The target is an ASCH domain-containing protein from Lachnospiraceae: MLSERYTVSLFGIDSKYYTNEYVAYLWEQSANSEYENSGIFVTALIDINRLVCGEIRGCVLGETAHVITSTRNPAEVQSEEEYYTAFINVVSEVRQRIGNPNMTLIIERVEFYFFTQP

The starting binder is a nanobody (VHH) of 120 residues: QLQLVETGGGLVKPGGSLRLSCVVSGFTVRVYRMAWVRQAPGKELEWVSDIFAALGLTYYADSVKGRFTISTDNAKNTLYLQMSSLKPEDTAVYYCARVHVFRSDEYDYWGQGTQVTVSS

Predicted complex (target, then binder):
Amino acid sequence: MLSERYTVSLFGIDSKYYTNEYVAYLWEQSANSEYENSGIFVTALIDINRLVCGEIRGCVLGETAHVITSTRNPAEVQSEEEYYTAFINVVSEVRQRIGNPNMTLIIERVEFYFFTQP
Amino acid sequence: QLQLVETGGGLVKPGGSLRLSCVVSGFTVRVYRMAWVRQAPGKELEWVSDIFAALGLTYYADSVKGRFTISTDNAKNTLYLQMSSLKPEDTAVYYCARVHVFRSDEYDYWGQGTQVTVSS
Repeated sequence: MLSERYTVSLFGIDSKYYTNEYVAYLWEQSANSEYENSGIFVTALIDINRLVCGEIRGCVLGETAHVITSTRNPAEVQSEEEYYTAFINVVSEVRQRIGNPNMTLIIERVEFYFFTQP
Repeated sequence: QLQLVETGGGLVKPGGSLRLSCVVSGFTVRVYRMAWVRQAPGKELEWVSDIFAALGLTYYADSVKGRFTISTDNAKNTLYLQMSSLKPEDTAVYYCARVHVFRSDEYDYWGQGTQVTVSS
């Protein structure tokens, strides 16, 4: 089924304080609030990565990237625009709570399949 | 149905001010990149400014920087362009438009435009 994948990278955040567990907590609080408002739960995979962006070239983004990936399950949410709206609402709130770090957003069209356990 | 409706254009003397409004229905202004684009008589479309309100991003063309301010009222789902220190070269039809999510050099919805005329 055709869908979209959203990838957000938040740069230079203190990963000793903003752990996977803490960012997941912040995300879940915002996603719960969005679910109550719109009926859409914005899922996320959250990874902390080492950033190599080239201090020699003047990169000032820091040493880490918190990468958050969400994909619309088209069987649960049929509207691309409604999921996009919910996603931006959650991302903007979480980013604000983390101190508005430098951020990238990548949106990709994908083929989506979900295989349930037999 | 998606609709963008510009208002606030008119005739103004050089050095004057105008505030353009774009009332939007059918989508949430805050979560899209929204732009003001203008077309002077006999000229090509010129990008003026854009805003991504949810992420706190604003950008301005060099020709309007320091004179124009783009903003939103998210409760009214409305985009604004505050124009000050207006010059005759600002004379144009001003459009609000939604920037395409996948192709950032394209606009997928436009308003009808509002005429701004700056002359003595």

The site on the target combines a helical face, running from E80 to R95, with strand residues that include M103 and I107. The nanobody reaches it with its three binding loops, CDR1, CDR2 and CDR3. Residues are numbered sequentially along each chain, not by an antibody scheme.

Every structure and every effect on binding here is computed, not measured. Each step makes one substitution in the parent sequence, meaning the best nanobody so far, and is judged against it.

Is it true that Y32N would impair recognition of the target? True, predicted recognition is severely impaired. In the parent sequence, Y32 of CDR1 rests against target Y84, whereas the asparagine variant cannot be placed reliably on the target. A small amide probably cannot replace the broad surface of an aromatic ring, and Y32 stays.

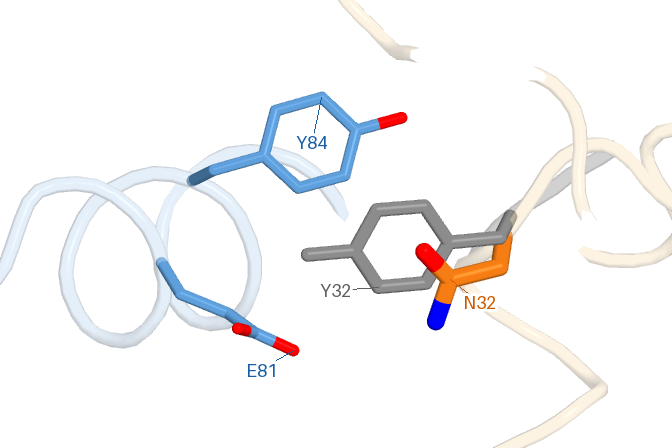
Y32N is shown near target E81 and Y84, with the old side chain gray, the new one orange and target residues blue. These views use one predicted model apiece and draw its polar contacts as dashes; a bond that most other predictions lack is treated as absent in the text.

Does F52N improve complementarity at the interface? No, predicted binding worsens. F52 in CDR2 lies against target I88, while asparagine only grazes target Y84. Elsewhere, binder Y32 gains a hydrogen bond to target E81 and binder F102 meets target E4, but these apparently do not repay the lost hydrophobic contact. The substitution is dropped.

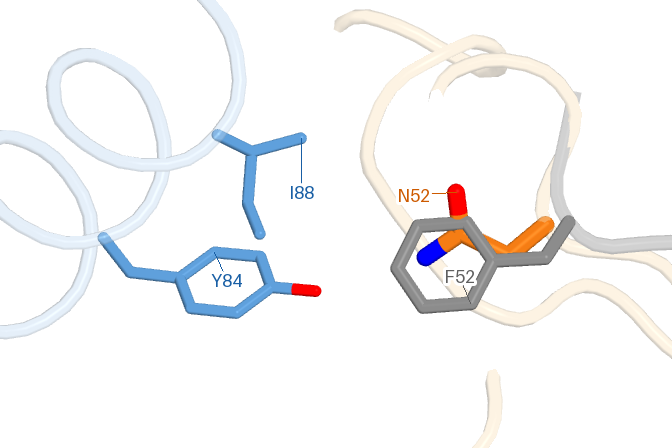
F52N is shown with target Y84 and I88.

How would you characterise the effect of A54L? It is strongly unfavourable: modelled binding suffers badly. A54 in CDR2 just brushes target I88 and S92, and with leucine no dependable binding arrangement emerges. The alanine may sit too close to the helix to leave room for a larger side chain, and it is retained.

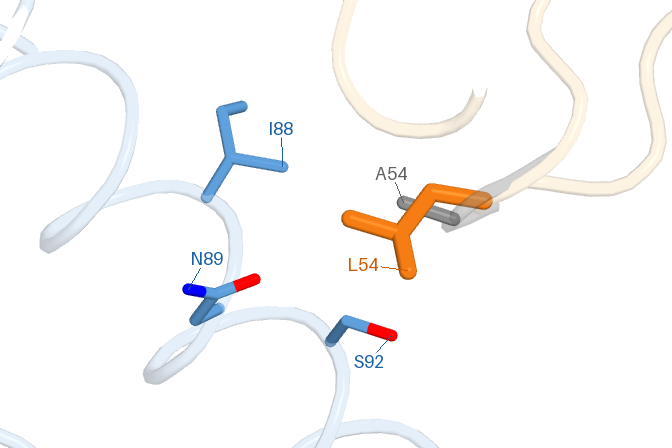
A54L is shown with target I88, N89 and S92.

Is binding enhanced in the R98M variant? No, it is predicted to be greatly diminished. R98 in CDR3 forms a salt bridge with target E81. Methionine keeps much of the length but has no charge, and it holds no lasting contact with the target. The charge pairing seems to matter, and R98 remains.

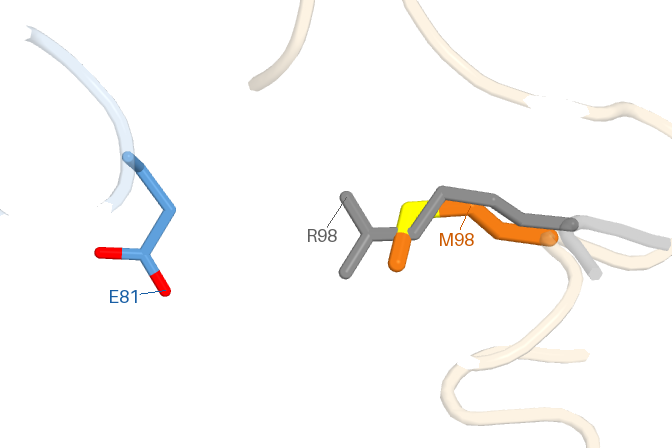
R98M is shown with target E81.

Does V31M leave binding increased, decreased or unchanged? Predicted binding is decreased. V31 in CDR1 nestles against target Y84, T85 and I88, with a backbone hydrogen bond to Y84. Methionine keeps most of this but loses the packing against Y84, and valine stays in the parent sequence.

The effects also spread. Binder R30 loses its hydrogen bond to target N89, and binder R98 its salt bridge. These losses seem to outweigh a new hydrogen bond from binder Y32 to target E81 and new contacts from binder F102 to target E4 and E80.

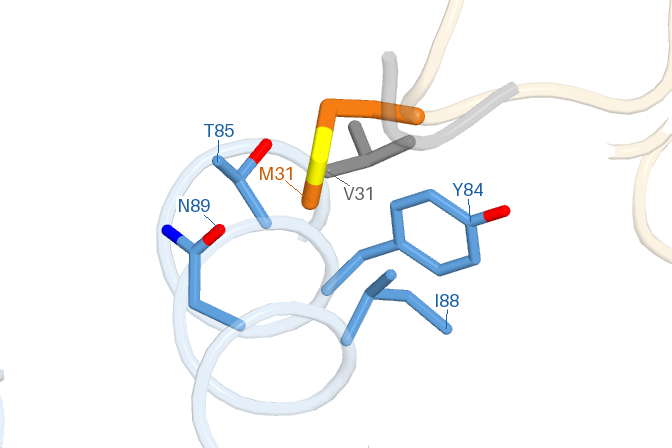
V31M is shown with target Y84, T85, I88 and N89.

Is it fair to say that V31I would impair recognition? Yes, computed recognition falls steeply. Isoleucine adds only one carbon, yet valine's seat on the helix gives way to a complex too uncertain to interpret. Perhaps the space is tight, and a stiff, branched isoleucine adapts to it less well than a flexible methionine. V31 is kept.

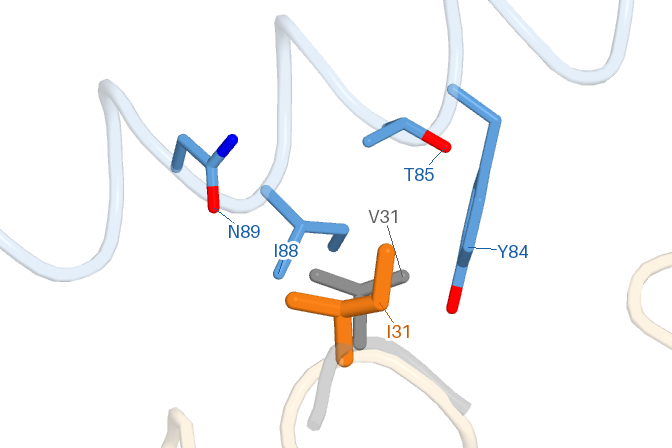
V31I is shown with target Y84, T85, I88 and N89.

Does L55K make for a better fit with the target? No, predicted binding is much worse. L55 in CDR2 contacts target S92 and M103 and makes a backbone hydrogen bond to target R95. The lysine variant finds no convincing position, plausibly because a charge is costly to bury beside methionine. It is set aside.

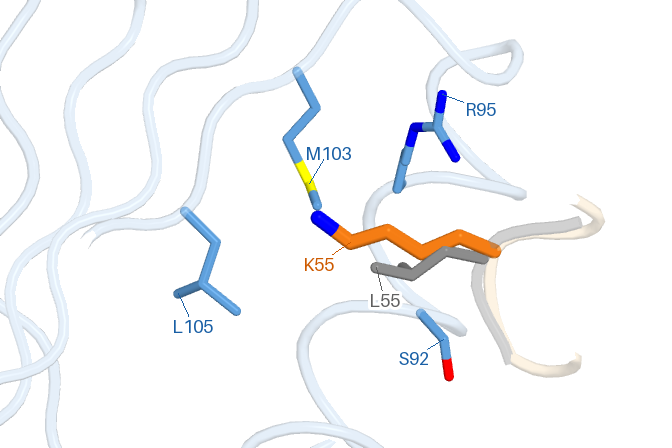
The L55K variant is laid onto the parent's pose, with target S92, R95, M103 and L105.

What is the effect of V101I on binding? It is neutral: predicted binding is about the same. V101 in CDR3 leans on target Y84, and isoleucine keeps that contact while also reaching target I107. There appears to be room for an extra carbon here, but it brings no clear benefit, so V101 stays.

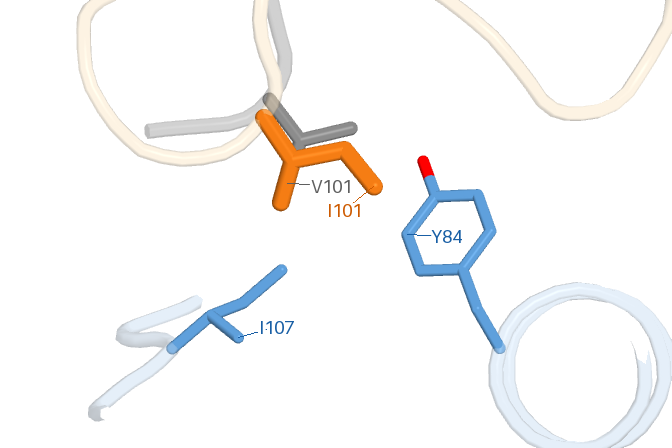
V101I is shown with target Y84 and I107.

Does R98K enhance binding? No, modelled binding is diminished. Lysine preserves the positive charge, but the salt bridge to target E81 disappears and nothing stable replaces it. Taken with the methionine result, this suggests that arginine's reach and forked guanidinium group matter along with its charge. The parent sequence is unchanged.

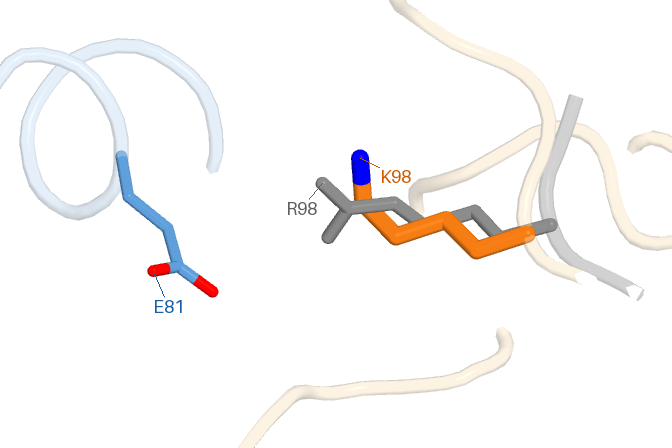
R98K is shown with target E81.

Would you class binding after R30L as increased, decreased or unchanged? It is decreased in the prediction. R30 in CDR1 forms hydrogen bonds to target N89 and S92, while leucine engages neither. A greasy side chain seems a poor match for this polar patch of the helix, and R30 is retained.

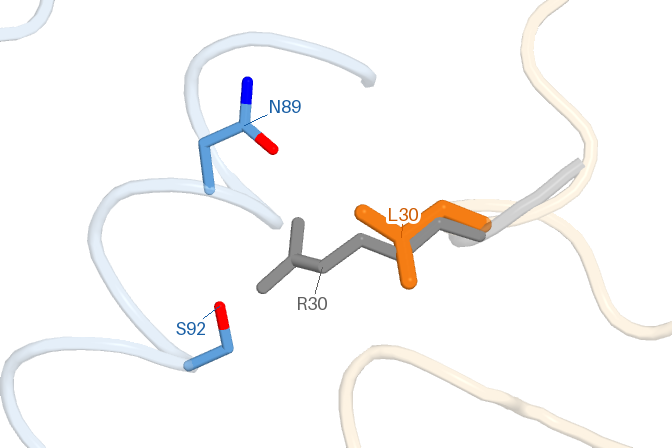
R30L is shown with target N89 and S92.

Is it true that H100S would impair recognition? Not true, predicted recognition improves. Neither histidine nor serine at this CDR3 position holds a steady contact with the target, but neighbouring binder V101 now reaches target I107. The smaller residue may let the loop settle differently, although that same contact did little for V101I and cannot fully explain the gain. H100S joins the parent sequence.

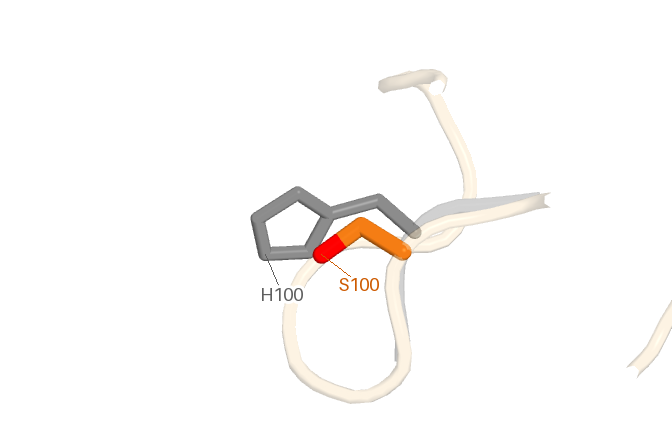
H100S is shown with no target residue close enough to be drawn.

Does G56L improve complementarity with the target? Yes, modelled binding improves. Glycine at this CDR2 position has no side chain and no persistent contact, whereas leucine lies against N100 in a loop of the target. The added surface probably extends the interface, and G56L is carried forward alongside H100S.

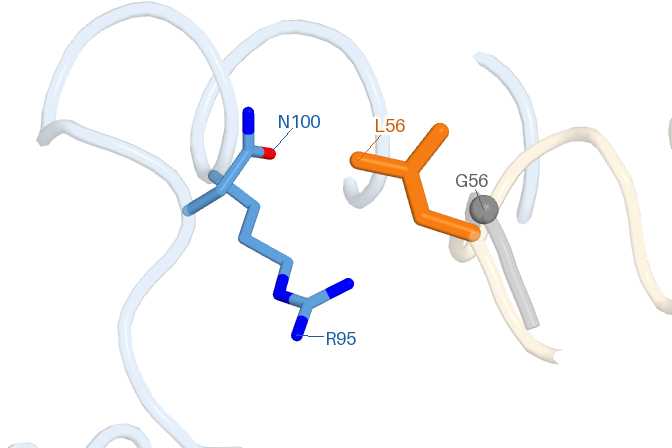
G56L is shown with target R95 and N100.

How would you describe the effect of L55N? It is very unfavourable: predicted binding drops sharply. Where leucine sits against target S92 and M103, asparagine leaves the nanobody without a trustworthy placement. Since asparagine is uncharged, the trouble it shares with lysine is more likely the loss of a fitting hydrophobic group. L55 stays.

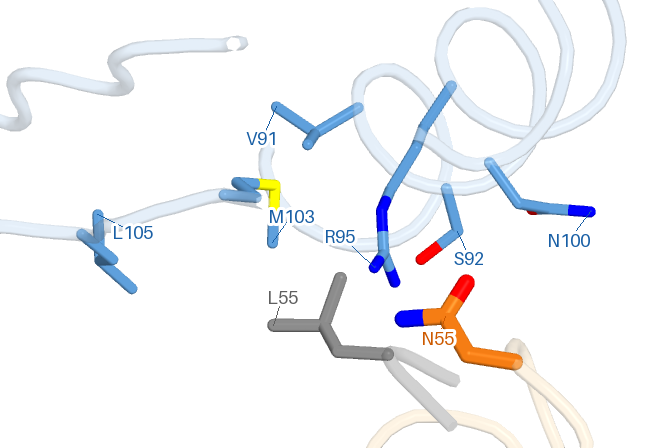
L55N is shown with target V91, S92, R95, N100, M103 and L105.

Is binding enhanced by A54V? No, computed binding is heavily diminished. Valine turns alanine's light touch on target S92 into a firmer contact, and binder F102 reaches target E4, but binder R30 loses its hydrogen bond to S92. As with leucine here, crowding against the helix is a plausible cause. Alanine is kept.

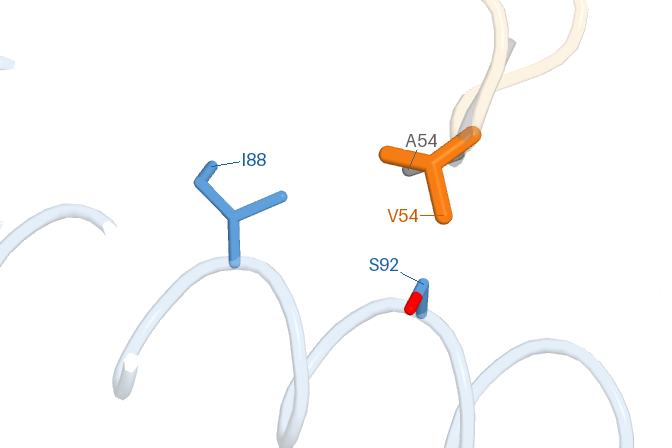
A54V is shown with target I88 and S92.

With L55D, does binding rise, fall or hold? It is predicted to fall a long way. Leucine's contacts with target S92, R95 and M103 give way to an unresolved complex. Aspartate might seem a natural partner for R95, but positive, neutral polar and negative replacements all fare badly, which points to a need for hydrophobic packing. L55 remains.

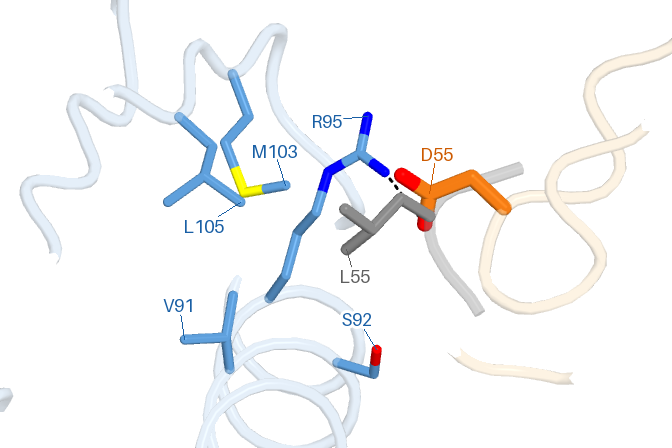
L55D is shown with target V91, S92, R95, M103 and L105.

Would R30L impair recognition now that the parent sequence carries H100S and G56L? Yes, predicted recognition is again impaired. The hydrogen bonds to target N89 and S92 vanish, and leucine offers no lasting contact in return. The penalty appears to persist despite the changes in the other loops, so the substitution is dropped.

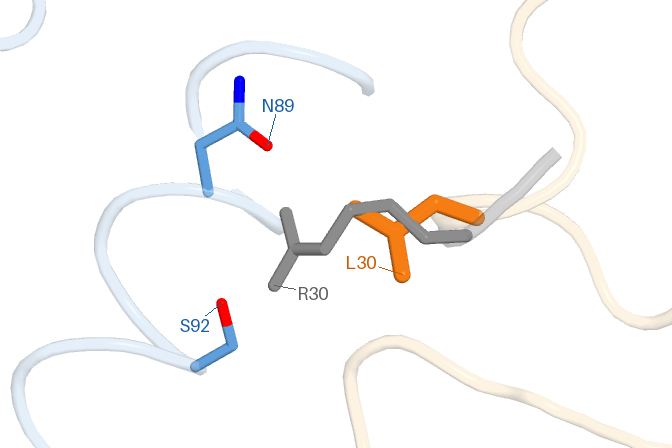
R30L is shown again with target N89 and S92.

Does F52W improve the fit at the interface? Yes, predicted binding improves. Phenylalanine's contact with target I88 is exchanged for packing against target Y84 and L105 and a hydrogen bond to Y84, while binder F102 gains target E4. Tryptophan can donate a hydrogen bond, as asparagine can, but its broad ring probably also lets it span helix and strand. F52W enters the parent sequence.

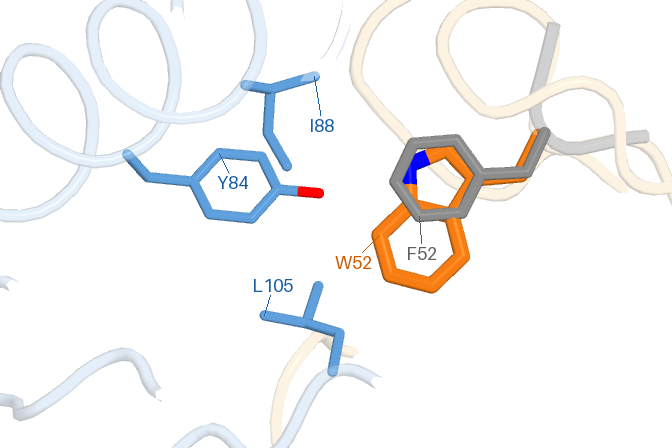
F52W is shown with target Y84, I88 and L105.

How would you characterise the effect of R30N? It is neutral: modelled binding is essentially unaltered. Asparagine loses the hydrogen bonds to target N89 and S92, just as leucine does, so those bonds look dispensable, at least in this parent sequence. Leucine's penalty may owe more to its nonpolar character. With no clear gain, R30 stays.

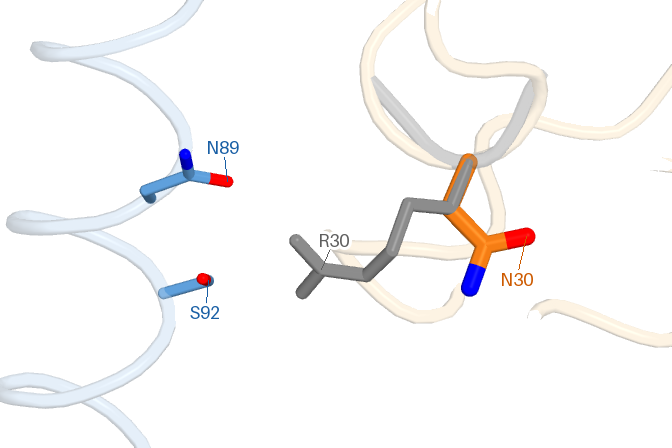
R30N is shown with target N89 and S92.

The best design carries F52W/G56L/H100S, has a confidently modelled interface and is predicted to bind far better than the start: QLQLVETGGGLVKPGGSLRLSCVVSGFTVRVYRMAWVRQAPGKELEWVSDIWAALLLTYYADSVKGRFTISTDNAKNTLYLQMSSLKPEDTAVYYCARVSVFRSDEYDYWGQGTQVTVSS

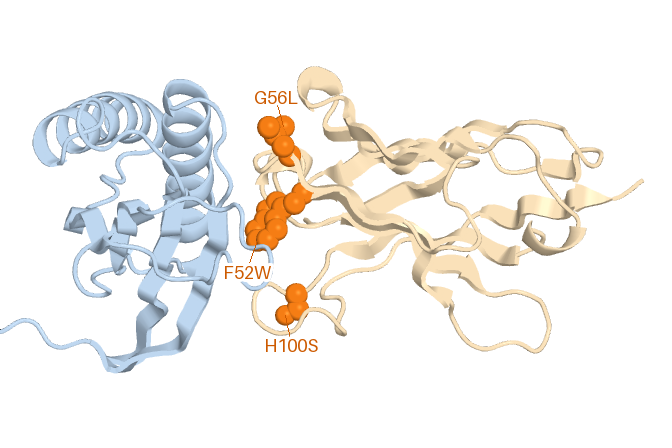
The whole final complex is shown with the target pale blue, the binder pale orange and the side chains that differ from the start as orange spheres.

For this target, the predictions favour a binder that surrounds target Y84 with aromatic and compact hydrophobic side chains: valine at 31, tyrosine at 32, tryptophan at 52 and valine or isoleucine at 101. They favour arginine at binder position 98 to pair with target E81, leucine at 55 against target S92 and M103, and leucine at 56 to reach target N100. Serine is preferred to histidine at binder position 100, apparently for indirect reasons, and position 30 accepts either polar arginine or asparagine. Binder F102 covers the target's strand residues E4, I107, E108 and R109, though no substitution tests its importance.

The changes to avoid in the binder, by these predictions, are extra bulk at 31 or 54, a polar or charged residue at 55, a small amide in place of the rings at 32 and 52, leucine at 30, and the loss of arginine at 98, even to lysine.